The target is a bacterial TfoX/Sxy family protein: MSNKSEKAQFLQYVLSEVLADIDGISSRAMFGGYGIYKEGIIFAIIADEQLYFKVDQSNRSDYEQYGSHPFVYSQGKTKSTTMSYWELPADIQEDRHEIAKWVEKAYEVSKNRKKNK

The starting binder is a nanobody, numbered sequentially rather than by an antibody scheme: EVQLVESGGGLVQPGGSLRLSCTASGMSSSNYFMGWYRQAPGNQRELAATISTSGTTEYADSVKGRFTISRDKNTVYLQMNSLKPEDTAVYYCHLLEFLGDGGLDEYWGQGTQVTVSS

Folding the sequences together gives this model.
Amino acid sequence: MSNKSEKAQFLQYVLSEVLADIDGISSRAMFGGYGIYKEGIIFAIIADEQLYFKVDQSNRSDYEQYGSHPFVYSQGKTKSTTMSYWELPADIQEDRHEIAKWVEKAYEVSKNRKKNK
Amino acid sequence: EVQLVESGGGLVQPGGSLRLSCTASGMSSSNYFMGWYRQAPGNQRELAATISTSGTTEYADSVKGRFTISRDKNTVYLQMNSLKPEDTAVYYCHLLEFLGDGGLDEYWGQGTQVTVSS
């Protein structure tokens, strides 16, 4: 049956509202959530109905000044992995001009990581 | 480098069954998900099924009850029963690796054609 998941509803909000003006955006369901891609490069994830963007040392301070936090993937109570994907601040999420800048930064961070592997 | 080797596709009549397999090697960590995606002509590649290291599974609604994903160490299987013409697609093995730097890497197999012809 169509549209049974709150996960799918949040994805639609992200695609049609938050990222509506950004070219080259696609998504793909992943275990527990979604990957968000620009021009075929994953730069964001959706987990637990939150949107997270890729961060490295070049853009980390942008997120820290808004009090953002990285996504932590937990496997039960004994193991967790802190991901380099941080919550997109609500103020940025609602600002079309800023969101475009933050998307481009996250895309470049992701693109450079692939080159440096 | 991660390598994914797939097999098991082919041509089958509606109502038939196929079993796909995929063996992974070269992972940098023990923390990865494996799964199967499929792509029909003219469509985007879509999730069919995934399985975690702990054995937790997730299925697309369109295949629930007909497809079963299972895992034996670094080999993943997709048992496809009650196949329909709309299951016709190239099926891709997928590995999502969680890395120590906090990043995610994706790897894809070469794809194997499944054709269900009436």

The site combines greasy and aromatic target residues (M30, F31, Y73, M83, Y85) with positive ones (R28, R113, K117). The nanobody meets it with all three CDR loops and part of its framework. Every structure and binding outcome here is computed, not measured. Each variant is built on the best design so far, the working design, and compared with it.

We begin with D101Y in CDR3, whose affinity is estimated to be lower than that of the starting design. The aspartate forms a salt bridge with the target's R113. Tyrosine still hydrogen-bonds to that arginine and lies against it, but a neutral ring is probably a poor substitute for an opposite charge.

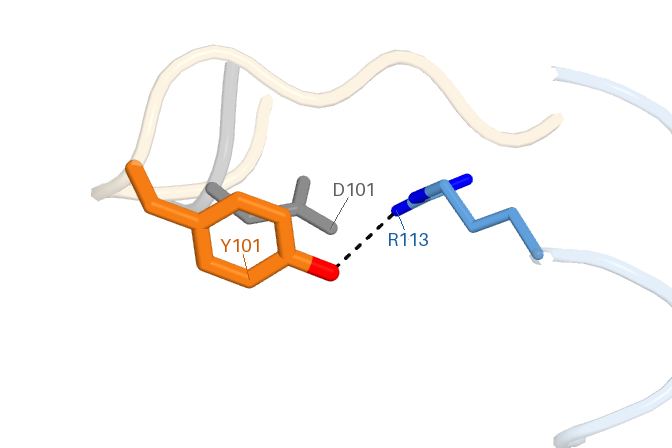
D101Y beside the target's R113, with the old side chain in gray, the new one in orange and target residues in blue. In every panel, a dashed line is a polar contact in that particular model; some don't hold up in repeat predictions, and the text doesn't count them.

For Y107S, also in CDR3, we'd expect binding on par with the working design's. Neither side chain keeps up a contact with the target, which may be why the ring is dispensable. The binder's D105 loses its salt bridge to the target's R113 at no apparent cost. Y107 stays.

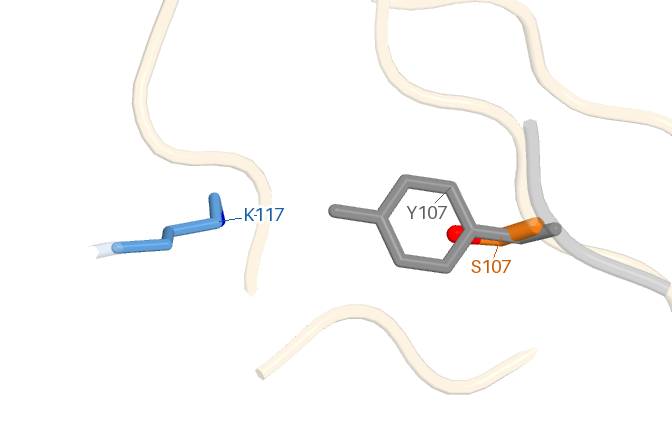
Y107S, shown with the target's K117.

Changing that CDR3 aspartate directly, D105Y gives what is predicted to be an equally effective binder. Salt bridges to the target's R113 and K117 give way to a ring resting against R113. Either the packing compensates or those bridges are worth little, as is common for charges exposed to water. D105 remains.

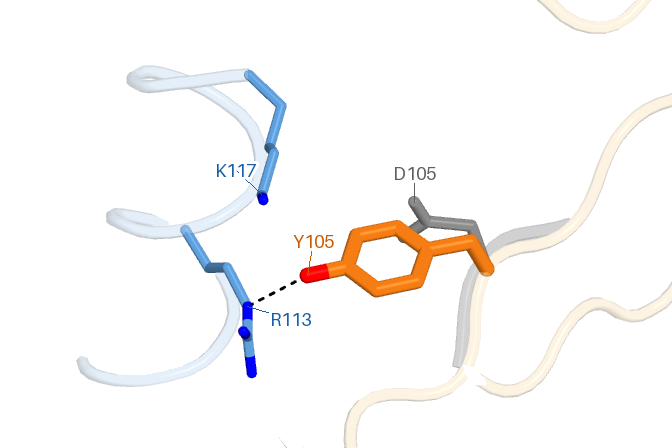
D105Y with the target's R113 and K117.

Swap in N31F in CDR1 and the modelled binder ends up binding much like the working design. Asparagine hydrogen-bonds to the target's Q75 and T81, while phenylalanine leans on both and on Y73. It looks like an even trade of polar contacts for packing, and it isn't adopted.

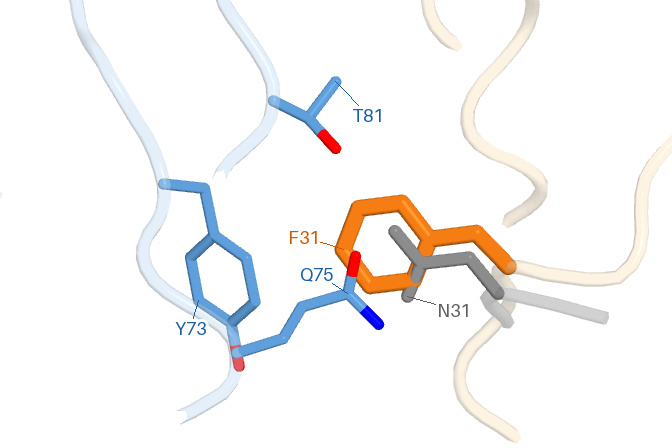
N31F among the target's Y73, Q75 and T81.

With S30P and N31Y in CDR1 and E58D in CDR2, predicted binding is worse than the working design's. Proline loses the serine's faint contact with the target's K79, and tyrosine replaces the hydrogen bonds at position 31 with packing against Q75 and K79. The shorter acid at 58 still touches the target's F31 but no longer bonds to the G32 backbone. Any of these could contribute.

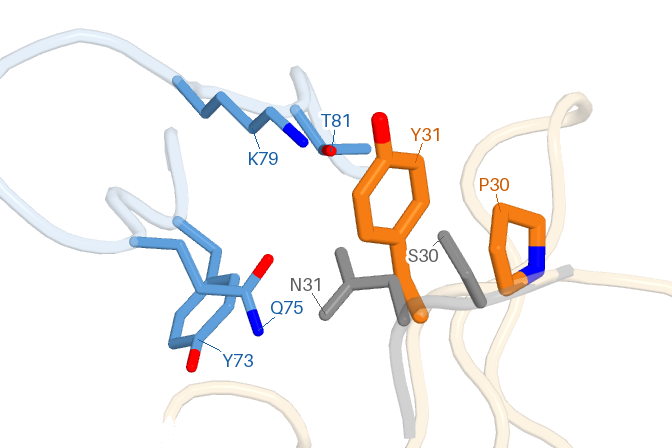
N31Y and S30P near the target's Y73, Q75, K79 and T81.

Next come F33L, T56I and L104I, one in each CDR, and the computed verdict is weakened binding. Leucine at 33 keeps the target's F31 but loses Y73, and position 56 moves from F31 to Q75. Isoleucine at 104 still sits against the target's M83 and Y85, without the backbone hydrogen bond to R113. Thinner contact with the target's aromatics is a plausible cause, though no mutation can be singled out.

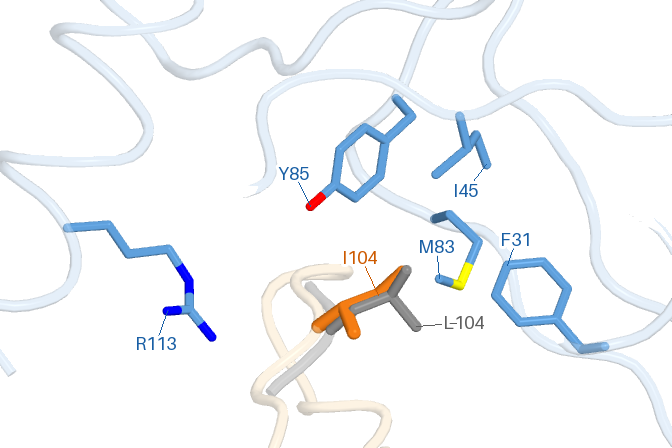
L104I with the target's F31, I45, M83, Y85 and R113.

The L104D variant's affinity is estimated to be lower than the working design's. Aspartate finds hydrogen bonds to the target's S84, but the nanobody shifts its pose. The binder's L96 leaves the target's M30, F98 leaves Y73, and D101 loses its salt bridge to R113. A charge seems ill suited to this greasy spot, even with polar partners nearby.

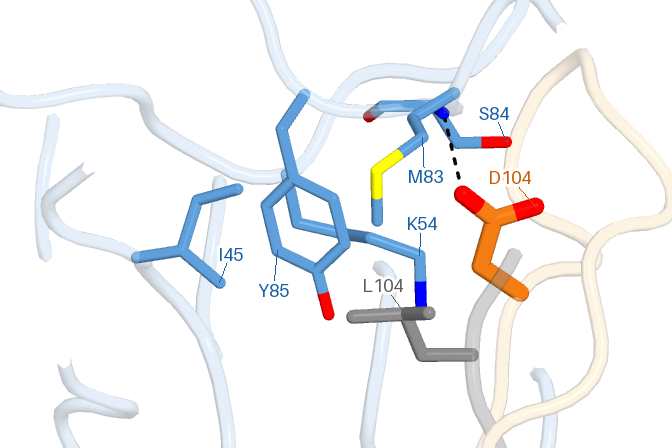
L104D among the target's I45, K54, M83, S84 and Y85.

For S30P on its own, we'd expect binding level with the working design's, so serine stays. It only grazes the target's K79, and proline makes no lasting contact. This suggests that the earlier loss owed more to N31Y, E58D or the combination.

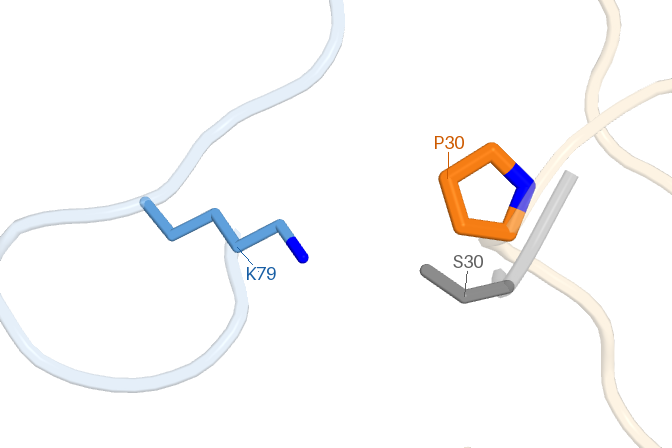
S30P near the target's K79.

G103F, in CDR3, is predicted to make a weaker binder. The glycine lies lightly against the target's K54, M83, S84, Y85 and R113, whereas phenylalanine presses on just K54 and R113. Having no side chain may let the loop fit closely here, or adopt a backbone shape that other residues resist.

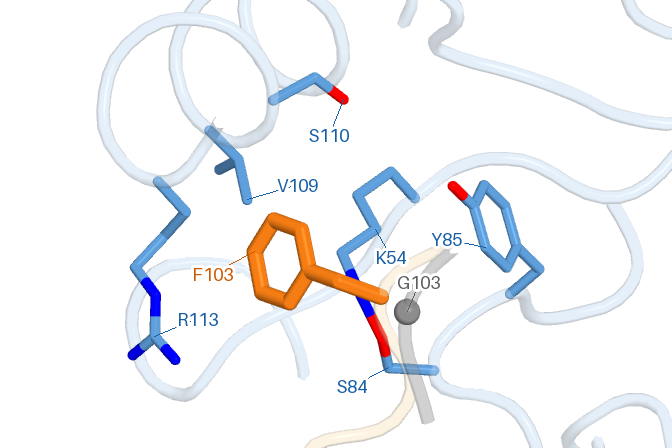
G103F with the target's K54, S84, Y85, V109, S110 and R113.

Put in N31Q, G102N and G103Y together and the model gives a far weaker binder. Glutamine at 31 keeps the bond to the target's T81 but not Q75. G102 pairs backbone to backbone with the target's S84, and asparagine gives that up for contacts with T82 and M83. Tyrosine at 103 sits much as phenylalanine did. The glycine pair looks valuable, although this variant can't apportion the loss.

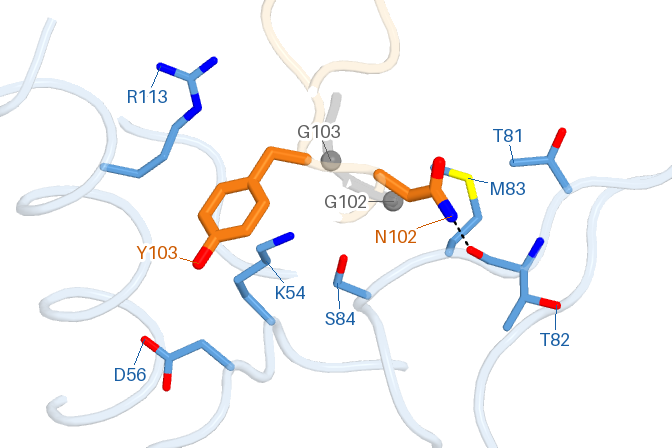
G102N and G103Y near the target's K54, T82, M83, S84 and R113.

After N31F in CDR1 plus L99F and D105H in CDR3, predicted binding is worse than the working design's. Phenylalanine at 31 makes the same contacts as when it was tolerated alone, and position 99 remains at the fringe of the interface. Histidine at 105 gives up both salt bridges and, unlike tyrosine, offers little packing in return. The binder's F98 also loses the target's Y73, so there are several possible causes.

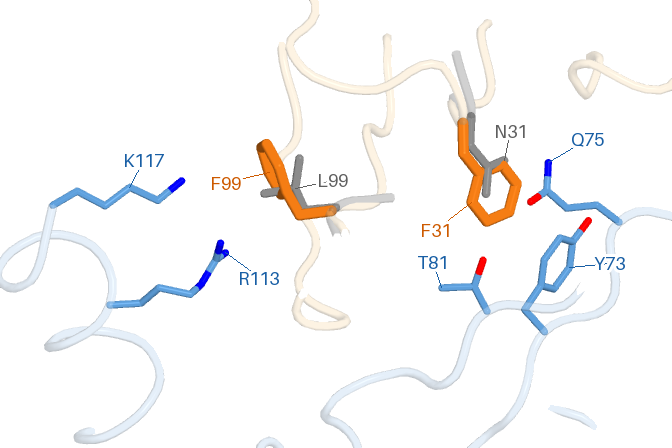
N31F and L99F with the target's Y73, Q75, T81, R113 and K117.

For L99R in CDR3, the computed verdict is improved binding. Leucine only brushes the target's R113 and K117, and arginine puts a positive charge near both, which would ordinarily repel. The contacts don't explain this gain. L99R joins the working design.

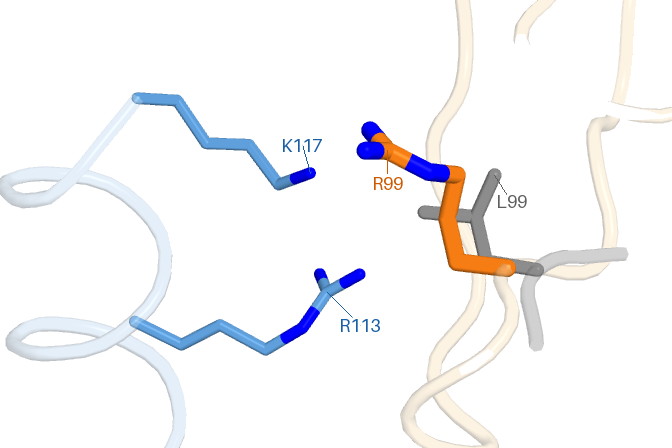
L99R beside the target's R113 and K117.

The L104F variant's affinity is estimated to be higher than that of the new working design. Phenylalanine keeps the leucine's contacts with the target's M83 and Y85 and also reaches M30, I42 and I45. The larger ring probably fills a hydrophobic pocket that leucine only partly occupies. That appears to outweigh lost hydrogen bonds from this position's backbone to the target's R113 and from the binder's N31 to Q75. The binder's R99 also moves away from R113. L104F is carried forward.

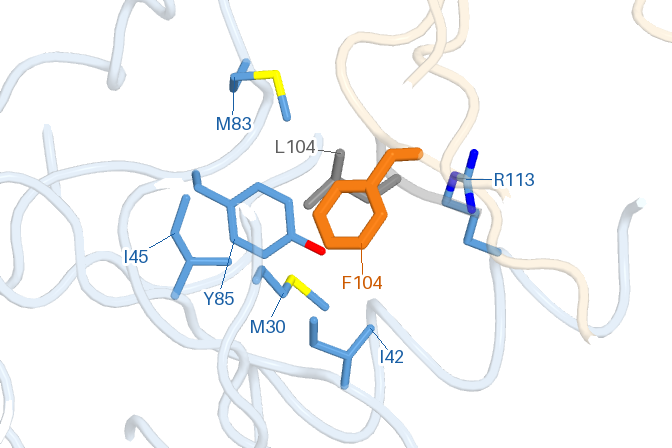
L104F among the target's M30, I42, I45, M83, Y85 and R113.

For S52G in CDR2, we'd expect binding on par with the working design's. Both residues merely skim the target's Q75, so the hydroxyl seems to add little. Serine stays.

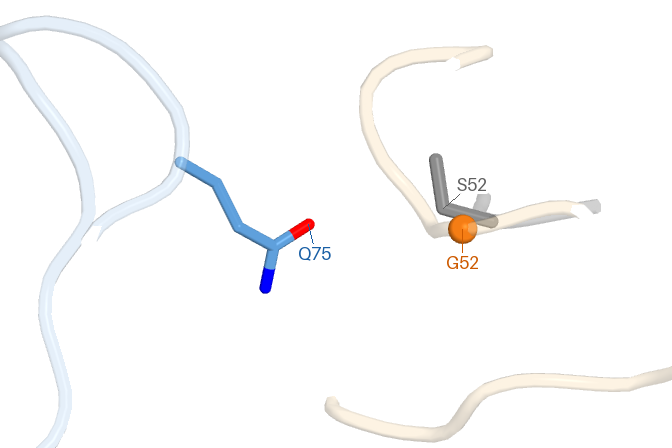
S52G near the target's Q75.

Together, D101E, F104H and D105N in CDR3 are predicted to make a far weaker binder. Glutamate keeps the charge at 101 but misses the target's R113, and asparagine at 105 loses hold of the target altogether. Histidine hydrogen-bonds to the target's Y85 and touches its F31, but no longer reaches M30 or I45. Losing both acids' salt bridges while making the pocket residue more polar could account for the size of the drop.

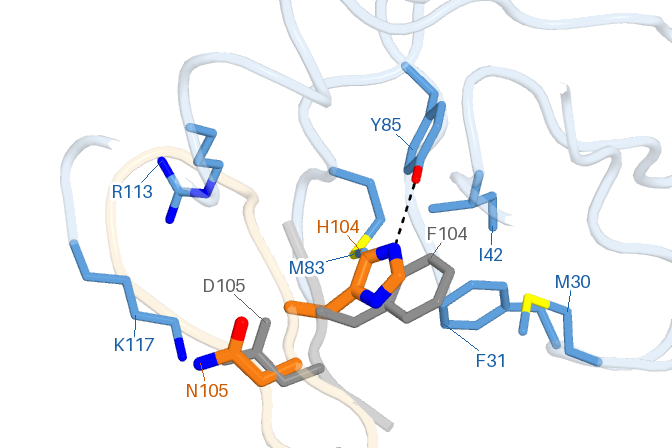
F104H and D105N with the target's M30, F31, I42, M83, Y85, R113 and K117.

Swap in N31D and F33W in CDR1 with T57I in CDR2, and the model gives a stronger binder. Tryptophan stays against the target's F31 and hydrogen-bonds to Y73, which its ring NH allows and phenylalanine cannot do. Aspartate at 31 drops the bond to the target's T81, and position 57 has no consistent contact before or after. The contacts point toward F33W, but it isn't tested alone. All three enter the working design.

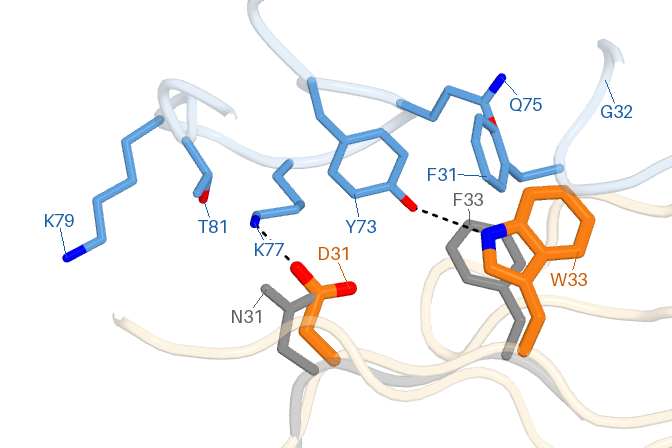
F33W and N31D near the target's F31, Y73, Q75 and T81.

After E58D in CDR2, predicted binding is on par with the working design's. By now the glutamate forms a salt bridge with the target's K7 and rests against G32, while the shorter aspartate only grazes G32. That bridge apparently contributes little, and E58 stays.

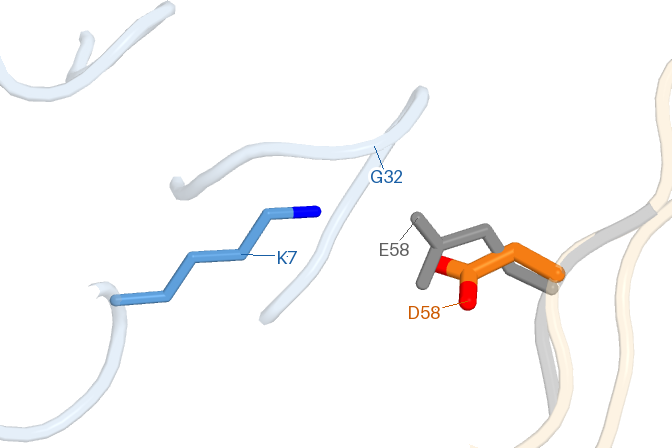
E58D with the target's K7 and G32.

The best design carries N31D, F33W, T57I, L99R and L104F. It has a confidently modelled interface and is predicted to bind far better than the starting nanobody: EVQLVESGGGLVQPGGSLRLSCTASGMSSSDYWMGWYRQAPGNQRELAATISTSGTIEYADSVKGRFTISRDKNTVYLQMNSLKPEDTAVYYCHLLEFRGDGGFDEYWGQGTQVTVSS

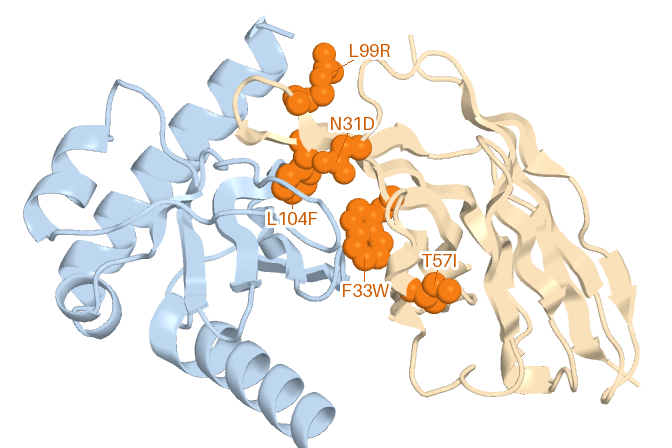
The final complex, with the target in pale blue, the binder in pale orange and the side chains that differ from the start as orange spheres.

The predictions favor a large nonpolar ring at binder position 104, filling the pocket lined by the target's M30, F31, I42, I45, M83 and Y85. They also favor an aromatic at 33 against the target's F31 and Y73, with tryptophan in the best combination. Glycines at 102 and 103 keep the loop's backbone bonded to the target's S84, and aspartate at 101 pairs with R113. Arginine is preferred at 99 for reasons that remain unclear.

Other contacts are present in both the starting and final models but were never tested. The binder's L96 and F98 supply hydrophobic packing, its E106 pairs with the target's R28, and its framework Y37, L47 and W108 cover the target's R28 and A29.

Binder positions 30, 31, 52, 58, 105 and 107 each tolerate the single mutation tried there. What the predictions discourage is a charged or polar residue at 104, bulk in place of the glycine pair, and giving up the salt bridge at 101.